# Side-chain swaps in a minibinder against ClpS

The target was the ATP-dependent Clp protease adaptor ClpS from Bacteroidota.

Target sequence: MKEKSKVHESIDSGKNKIWSLTLYNDDIHTFDYVIKALIEVCGHDFVQAEQCAFITHYKGRCQVRTGEREDLKPMKERLVVKELKAIIE

Starting minibinder: VSKELKKELKFYSKRLGELKKIFKKFKKEISAESFEELIEEVAEARHKIIKLFEENKESVKNPKVGDKILKIQTGLVKLTREVEKEYKKAKAAQ

The two are predicted to dock like this:
């Protein structure tokens, strides 16, 4: 069977936005605490978590994951349970 | 910035350069064991540069100090990834 034309799909670009999960410095938690949290919650390996923890401390914030909001939301919630400041933006 | 801190920054900047030169030499030799040792040396340097940051929290607010530490740390991370890649290749070729 030949398809001559295809009915276009409705694509909502707002639903397909790529979001960022950003960790903010809080002056409370140690490097080791932040590193462990990033490995557990965001799936970082040690070197990536170490660098993100350093950037968070030095620059005040670090993007730790990107993706769809639905994927980032549980990660943000887990970081908040660990008393870390994380924002999806 | 204290004279001691300037000396340590110069040391670790030089150390990064030395580790890069060792990596280039080891790539020519294609030795998995050498890459394992280099991974450990680079990891020690990463640990030490972060400790230097922690021990100098007021001085690192000066961008000339903090940005230099960031540059060294970033270079060590990049080198770690490069050595790990070559290690995996050397292991696969055994």
């Amino acid at each position: 069977m030949k398809e001559k034309s295809k009915v276009h799909e409705s694509i909502d670009s707002g639903k397909n936005k790529i979001w960022s999960l950003t960790l903010y410095n809080d002056d409370i938690h140690t490097f080791d605490y932040v590193i462990k949290a990033l490995i557990e919650v965001c799936g970082h390996d040690f070197v990536q978590a170490e660098q993100c923890a350093f950037i968070t401390h030095y620059k005040g914030r670090c993007q730790v994951r990107t993706g769809e909001r639905e994927d980032l939301k549980p990660m943000k919630e887990r970081l908040v349970v660990k008393e870390l400041k994380a924002i999806i933006e | 910035v204290s004279k001691e801190l300037k000396k340590e920054l110069k040391f670790y900047s030089k150390r990064l350069g030395e580790l890069k030169k060792i990596f280039k030499k080891f790539k020519k030799e294609i030795s998995a064991e050498s890459f394992e040792e280099l991974i450990e040396e680079v990891a020690e340097a990463r640990h030490k540069i972060i400790k230097l940051f922690e021990e100098n929290k007021e001085s690192v607010k000066n961008p000339k100090v903090g940005d230099k530490i960031l540059k060294i740390q970033t270079g060590l991370v990049k080198l770690t990834r490069e050595v790990e890649k070559e290690y995996k290749k050397a292991k696969a070729a055994q």

All structures and outcomes described here were predicted by computation, and none was measured in the laboratory.

## 1. Gln73→His

In the starting design, Gln73 on the binder's third helix rested against the target's Gln51 and Phe54. Swapping it for histidine gave a variant that was superior by the score and became the running best.

His73 kept both contacts and also reached the target's Glu50, packing against it and forming a hydrogen bond. The imidazole ring probably suited this spot because it can donate a hydrogen bond to a carboxylate while offering a flat face for packing.

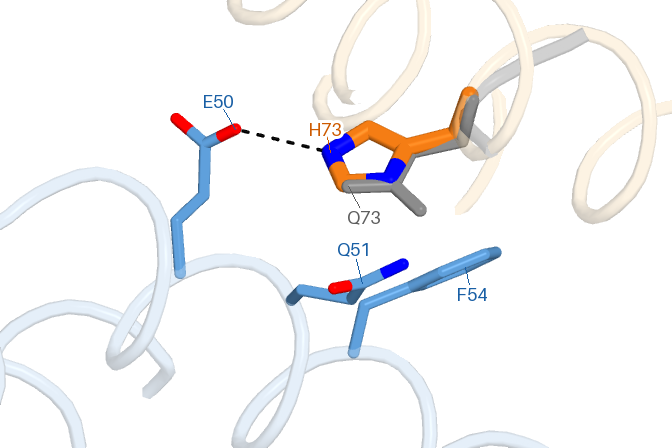
Gln73→His, with the old side chain in gray, the new one in orange, and the target's Glu50, Gln51 and Phe54 in blue. Throughout, dashed lines are the polar contacts of just the one model drawn; the text goes by what most predictions agree on, which may be fewer bonds.

## 2. Glu84→Gln

Farther along the third helix, the binder's Glu84 only grazed the target's Val47. The glutamine variant was about level with the running best by the score, and the swap was not kept.

Gln84 made the same marginal contact, which suggests that the charge mattered little at this edge of the interface.

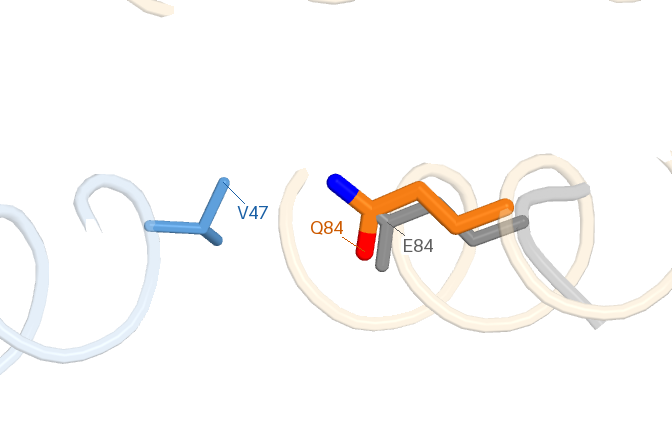
Glu84→Gln beside the target's Val47.

## 3. Phe53→Gln

Phe53, on the binder's second helix, nestled among the target's Phe31, Phe54, His57 and Tyr58. With glutamine there, the design was far inferior to the running best by the score.

Gln53 still touched Phe31 and hydrogen-bonded to Tyr58, but no longer met Phe54 or His57. Although some new packing appeared elsewhere, the binder's Ile50 and Glu54 lost contact with the target's Phe31, and the binder's Asp67 lost its backbone hydrogen bond with Tyr58. A flexible amide was probably a poor substitute for a ring that fitted this aromatic cluster.

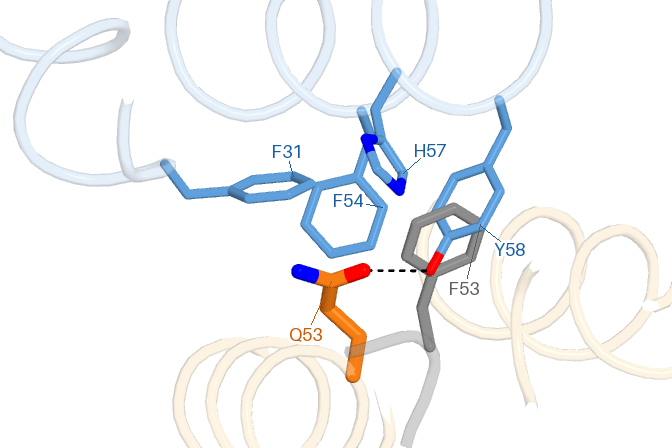
Phe53→Gln among the target's Phe31, Phe54, His57 and Tyr58.

## 4. Phe53→Tyr

This swap added a hydroxyl to the binder's Phe53, the ring lying against the target's Phe31, Phe54, His57 and Tyr58. By the score, the variant was comparable to the running best, so phenylalanine stayed.

Tyr53 had the same packing partners and gained no hydrogen bond. The six-membered ring appeared to do the work, with the hydroxyl merely tolerated.

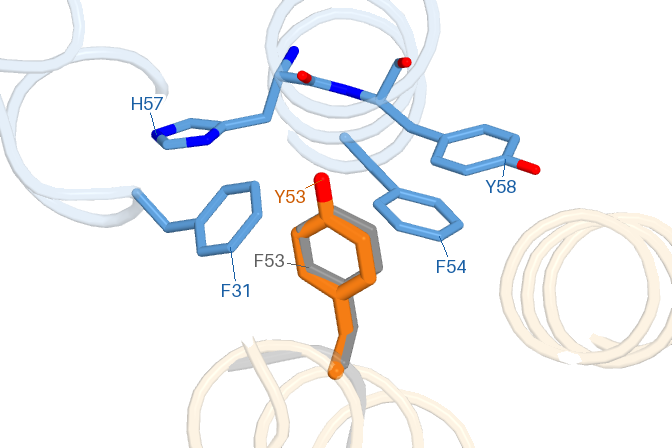
Phe53→Tyr with the target's Phe31, Phe54, His57 and Tyr58.

## 5. Gly66→Ala

Gly66, on the binder's third helix, lay just within reach of the target's Tyr58. Alanine in its place proved far inferior by the score.

The new methyl group pressed against Tyr58, while the neighboring binder residue, Asp67, lost both its backbone hydrogen bond with that tyrosine and its salt bridge to the target's Lys59. Alanine usually favors helices more than glycine does, but here the lack of a side chain may have let the helix approach closely enough for those polar contacts.

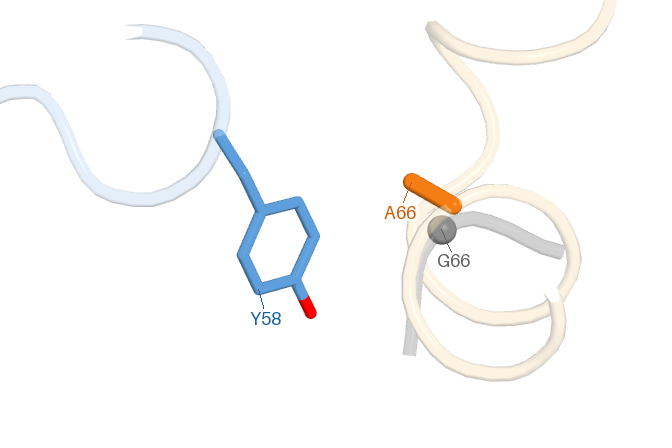
Gly66→Ala next to the target's Tyr58.

## 6. Arg46→Lys

From the binder's second helix, Arg46 lay against the target's Glu50 and formed a salt bridge with it. The swap to lysine, also positively charged, was far inferior by the score.

The variant could not be placed reliably on the target, so its contacts were unknown. Charge alone was apparently insufficient. Arginine's longer reach and flat guanidinium group, which can engage both oxygens of a carboxylate, may have been needed.

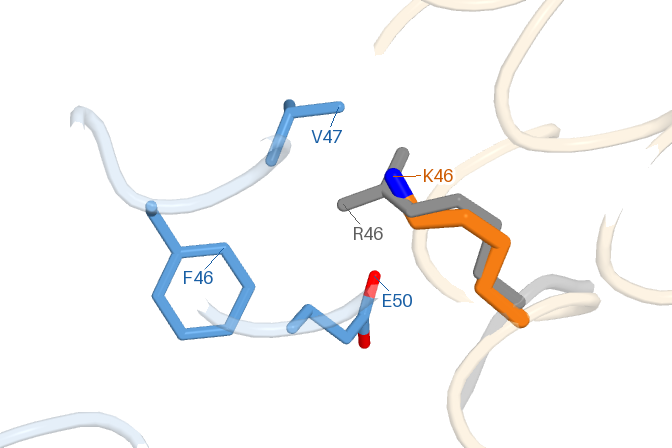
Arg46→Lys with the target's Phe46, Val47 and Glu50.

## 7. Phe53→Ile

Isoleucine replaced the binder's Phe53, which contacted the target's Phe31, Phe54, His57 and Tyr58. The score rated this variant far inferior to the running best.

Ile53 reached only Phe31 and Phe54. The binder's Lys57 picked up contacts with the target's Phe31 and His57, but the binder's Asp67 lost its salt bridge and its His73 lost touch with the target's Phe54. Hydrophobicity alone seemed inadequate, perhaps because a short, branched side chain could not span the cluster.

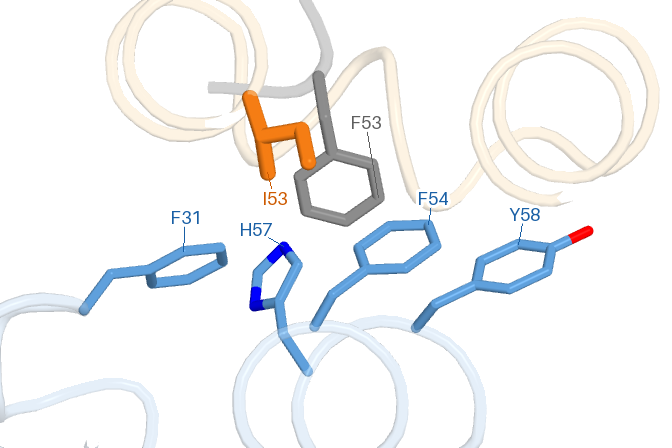
Phe53→Ile among the target's Phe31, Phe54, His57 and Tyr58.

## 8. Arg46→Ile

The binder's Arg46, salt-bridged to the target's Glu50, was swapped for isoleucine. The result was far inferior by the score.

No dependable binding arrangement emerged. Isoleucine cannot pair with a carboxylate, so the loss of arginine's particular hold on Glu50 was a plausible cause.

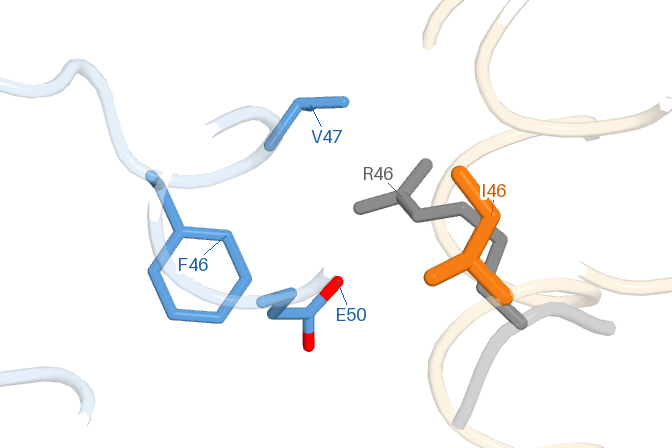
Arg46→Ile with the target's Phe46, Val47 and Glu50.

## 9. Thr74→Leu

Thr74, on the binder's third helix, made only glancing contact with the target's Gln51. Leucine at this position was inferior by the score, and threonine was retained.

Leu74 packed more fully against Gln51, with no other contacts changing, so the contacts did not explain the decline. Possibly a bulky nonpolar group was a poor neighbor for the polar amide.

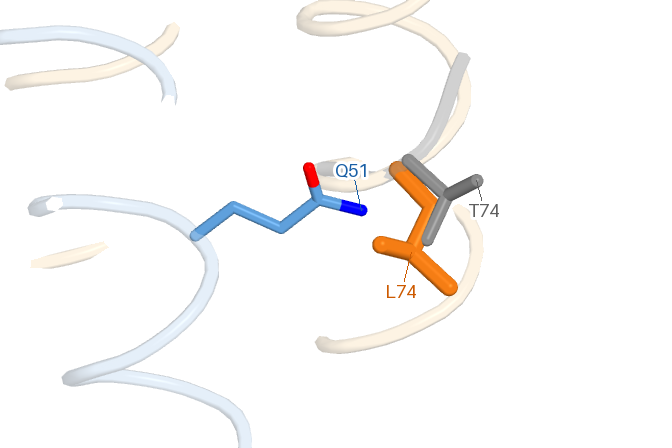
Thr74→Leu beside the target's Gln51.

## 10. Phe53→Trp

This variant put tryptophan where the binder's Phe53 met the target's Phe31, Phe54, His57 and Tyr58. By the score, it was far inferior to the running best.

Trp53 kept all those partners, but the salt bridge between the binder's Asp67 and the target's Lys59 disappeared. The larger double ring may have shifted how the binder sat. Set beside the tyrosine result, this suggested that ring size mattered as well as aromatic character.

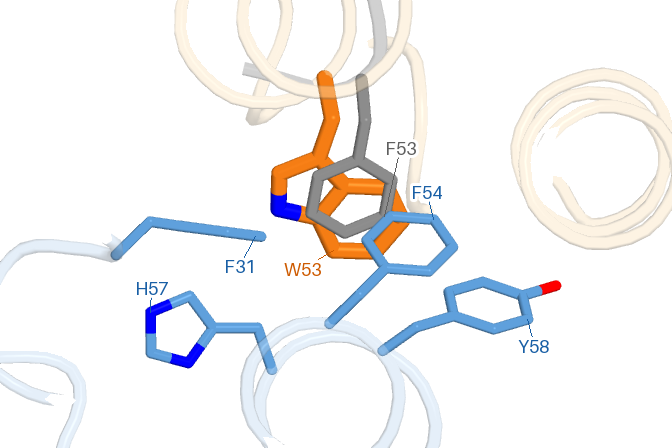
Phe53→Trp with the target's Phe31, Phe54, His57 and Tyr58.

## 11. Ile50→His

Ile50, on the binder's second helix, leaned on the target's Phe31 and Glu50. Histidine there left the design far inferior by the score.

The modelled complex was too uncertain for new contacts to be read. A polar, flat ring may have been unable to reproduce the fit of isoleucine's compact, nonpolar side chain.

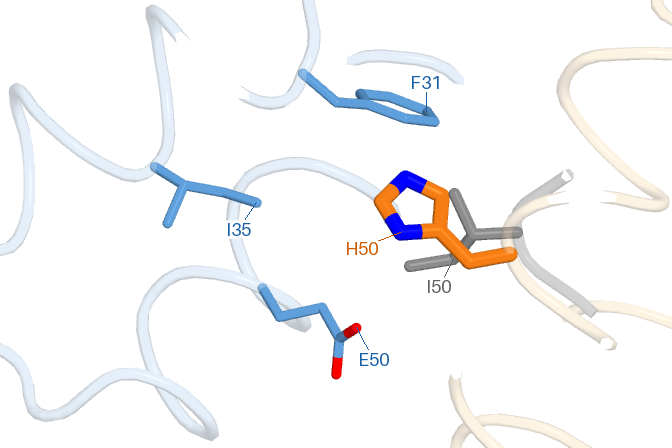
Ile50→His with the target's Phe31, Ile35 and Glu50.

## 12. His73→Ser

In the running best, His73 hydrogen-bonded to the target's Glu50 and packed against that residue, Gln51 and Phe54. A swap to serine came out far inferior by the score.

Ser73 retained only a faint contact with Phe54. Serine can form hydrogen bonds, but it was probably too short to reach Glu50 or fill the space left by the ring.

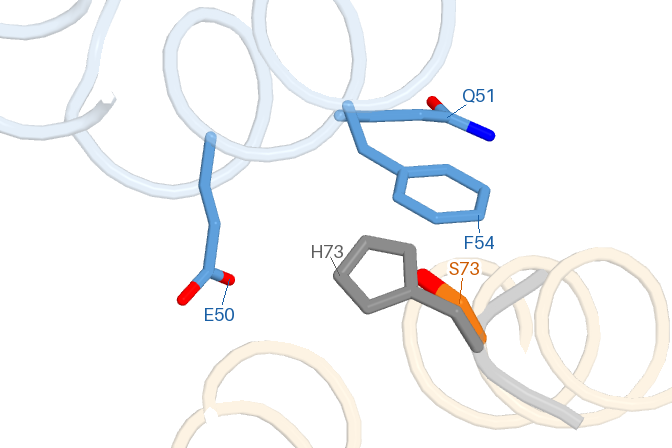
His73→Ser with the target's Glu50, Gln51 and Phe54.

## 13. Ile50→Tyr

Tyrosine took the place of the binder's Ile50, which touched the target's Phe31 and Glu50. This variant was inferior by the score, and by a wide margin.

Tyr50 kept Phe31, reached the target's Phe54 and hydrogen-bonded to its Asp32, but gave up Glu50. The added contacts therefore did not translate into a better prediction. As with histidine, a ring may have been ill-shaped for a space that suited isoleucine.

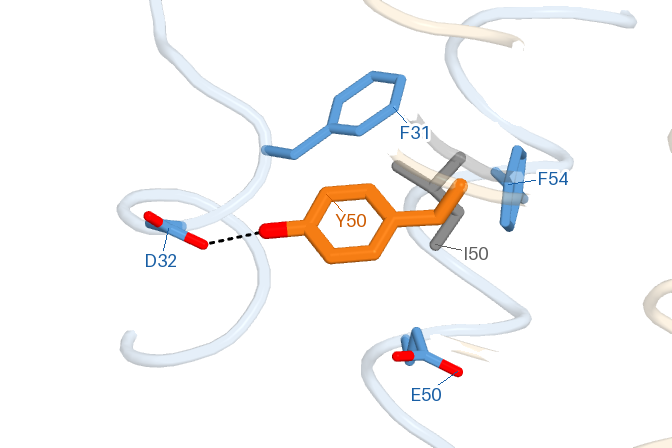
Ile50→Tyr with the target's Phe31, Asp32, Glu50 and Phe54.

## 14. Phe53→Glu

The binder's Phe53, in contact with the target's Phe31, Phe54, His57 and Tyr58, was changed to glutamate. The swap was far inferior by the score.

Glu53 touched Phe31 and hydrogen-bonded to His57, leaving Phe54 and Tyr58. The binder's Ile49 and Ile69 gained contacts with those two rings, respectively, but its Glu54 lost Phe31 and its Asp67 lost its hydrogen bonds with Tyr58. As with glutamine, a hydrogen bond apparently could not replace the ring's packing, and partly burying a charge may have added to the cost.

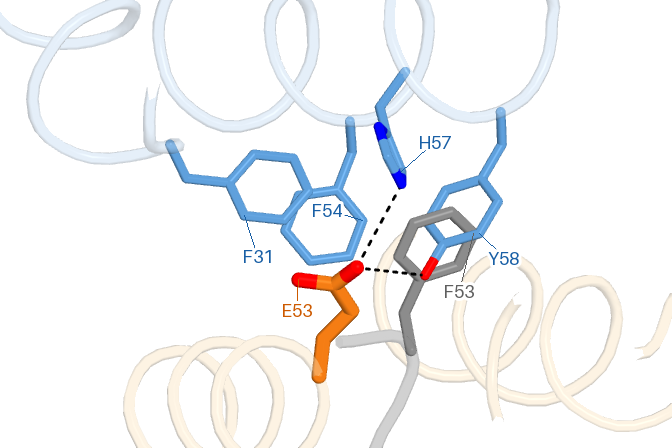
Phe53→Glu among the target's Phe31, Phe54, His57 and Tyr58.

## 15. Arg46→Val

Valine was tried in place of the binder's Arg46, the salt-bridge partner of the target's Glu50. Judged by the score, the variant was far inferior.

Its position on the target was uncertain, as with lysine and isoleucine. Together, these swaps pointed to a need for arginine's combination of charge, length and hydrogen-bonding geometry.

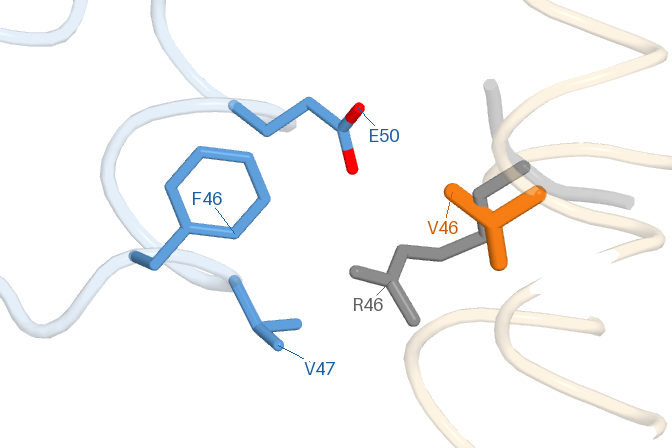
Arg46→Val with the target's Phe46, Val47 and Glu50.

## 16. His73→Ile

This swap put isoleucine at the binder's His73, which touched the target's Gln51 and Phe54 and hydrogen-bonded to its Glu50. It produced a design far inferior by the score.

Ile73 packed against Phe54 alone, and a new contact between the binder's Arg46 and the target's Val47 did not compensate. The position seemed to call for both reach and polarity: serine lacked the first, and isoleucine the second.

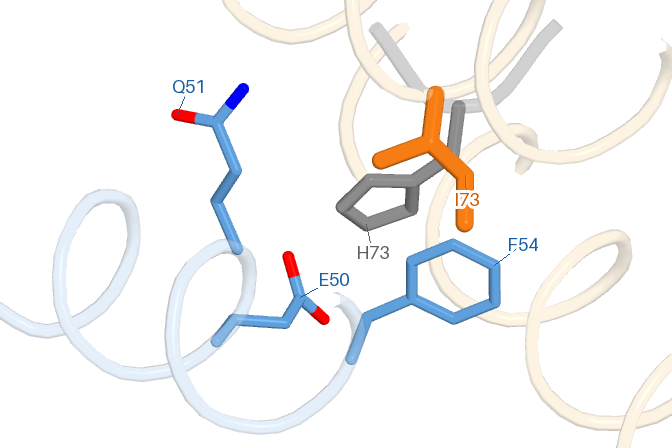
His73→Ile with the target's Glu50, Gln51 and Phe54.

## 17. Ile69→Met

Ile69, on the binder's third helix, sat against the target's Phe54. The methionine variant was superior by the score and became the running best.

Met69 itself only brushed Phe54, while the binder's Ile49 now packed against that ring and its His73 lost contact with the target's Gln51. These contacts did not clearly explain the gain. Flexible, unbranched methionine may have allowed the helices to settle differently around Phe54.

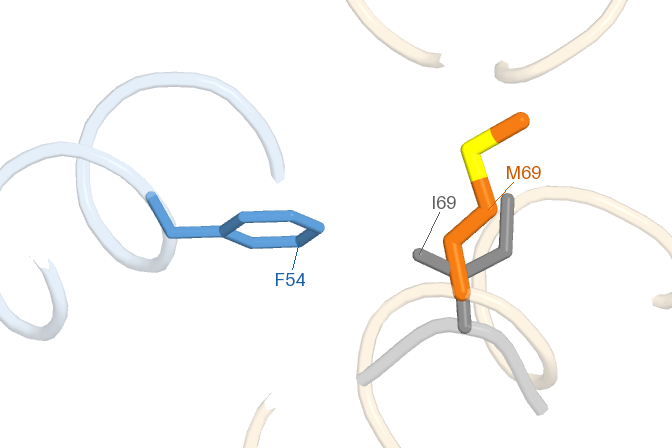
Ile69→Met beside the target's Phe54.

## What this target wants from a binder

The best design overall carried Gln73→His + Ile69→Met. It was far superior to the starting design by the score, and its interface was predicted with confidence.

Final sequence: VSKELKKELKFYSKRLGELKKIFKKFKKEISAESFEELIEEVAEARHKIIKLFEENKESVKNPKVGDKMLKIHTGLVKLTREVEKEYKKAKAAQ

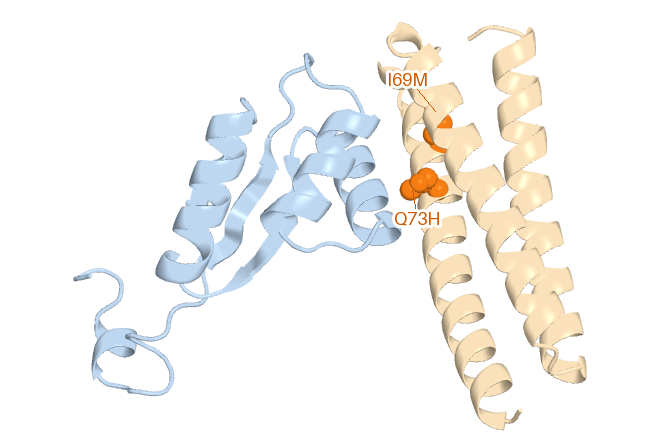
The final complex, with the target in pale blue, the binder in pale orange, and the side chains from Gln73→His + Ile69→Met as orange spheres.

The predictions favored a six-membered aromatic ring, phenylalanine or tyrosine, at binder position 53, facing the target's Phe31, Phe54, His57 and Tyr58. The binder's aliphatic Ile49, Ile50 and Leu70 added packing around this cluster, and methionine was preferred to isoleucine at position 69. The target's Glu50 was best served by a salt bridge from the binder's Arg46 together with a hydrogen bond from its His73.

Toward one end of the interface, the binder's Asp67 engaged the target's Tyr58 and Lys59, probably helped by the room left by glycine at binder position 66. At the other, the binder's Arg81 paired with the target's Asp45, and the binder's Val77 met the target's Val47 and Gln51. Ile49, Asp67, Leu70, Val77 and Arg81 were never swapped, so their roles rest on modelled contacts alone.

In the binder, the predictions argued against replacing Arg46, even with lysine, and against histidine or tyrosine at 50, non-aromatic or oversized side chains at 53, added bulk at 66, short or nonpolar side chains at 73, and leucine at 74. They favored side chains that fitted the target's aromatic cluster while preserving the polar contacts on either side.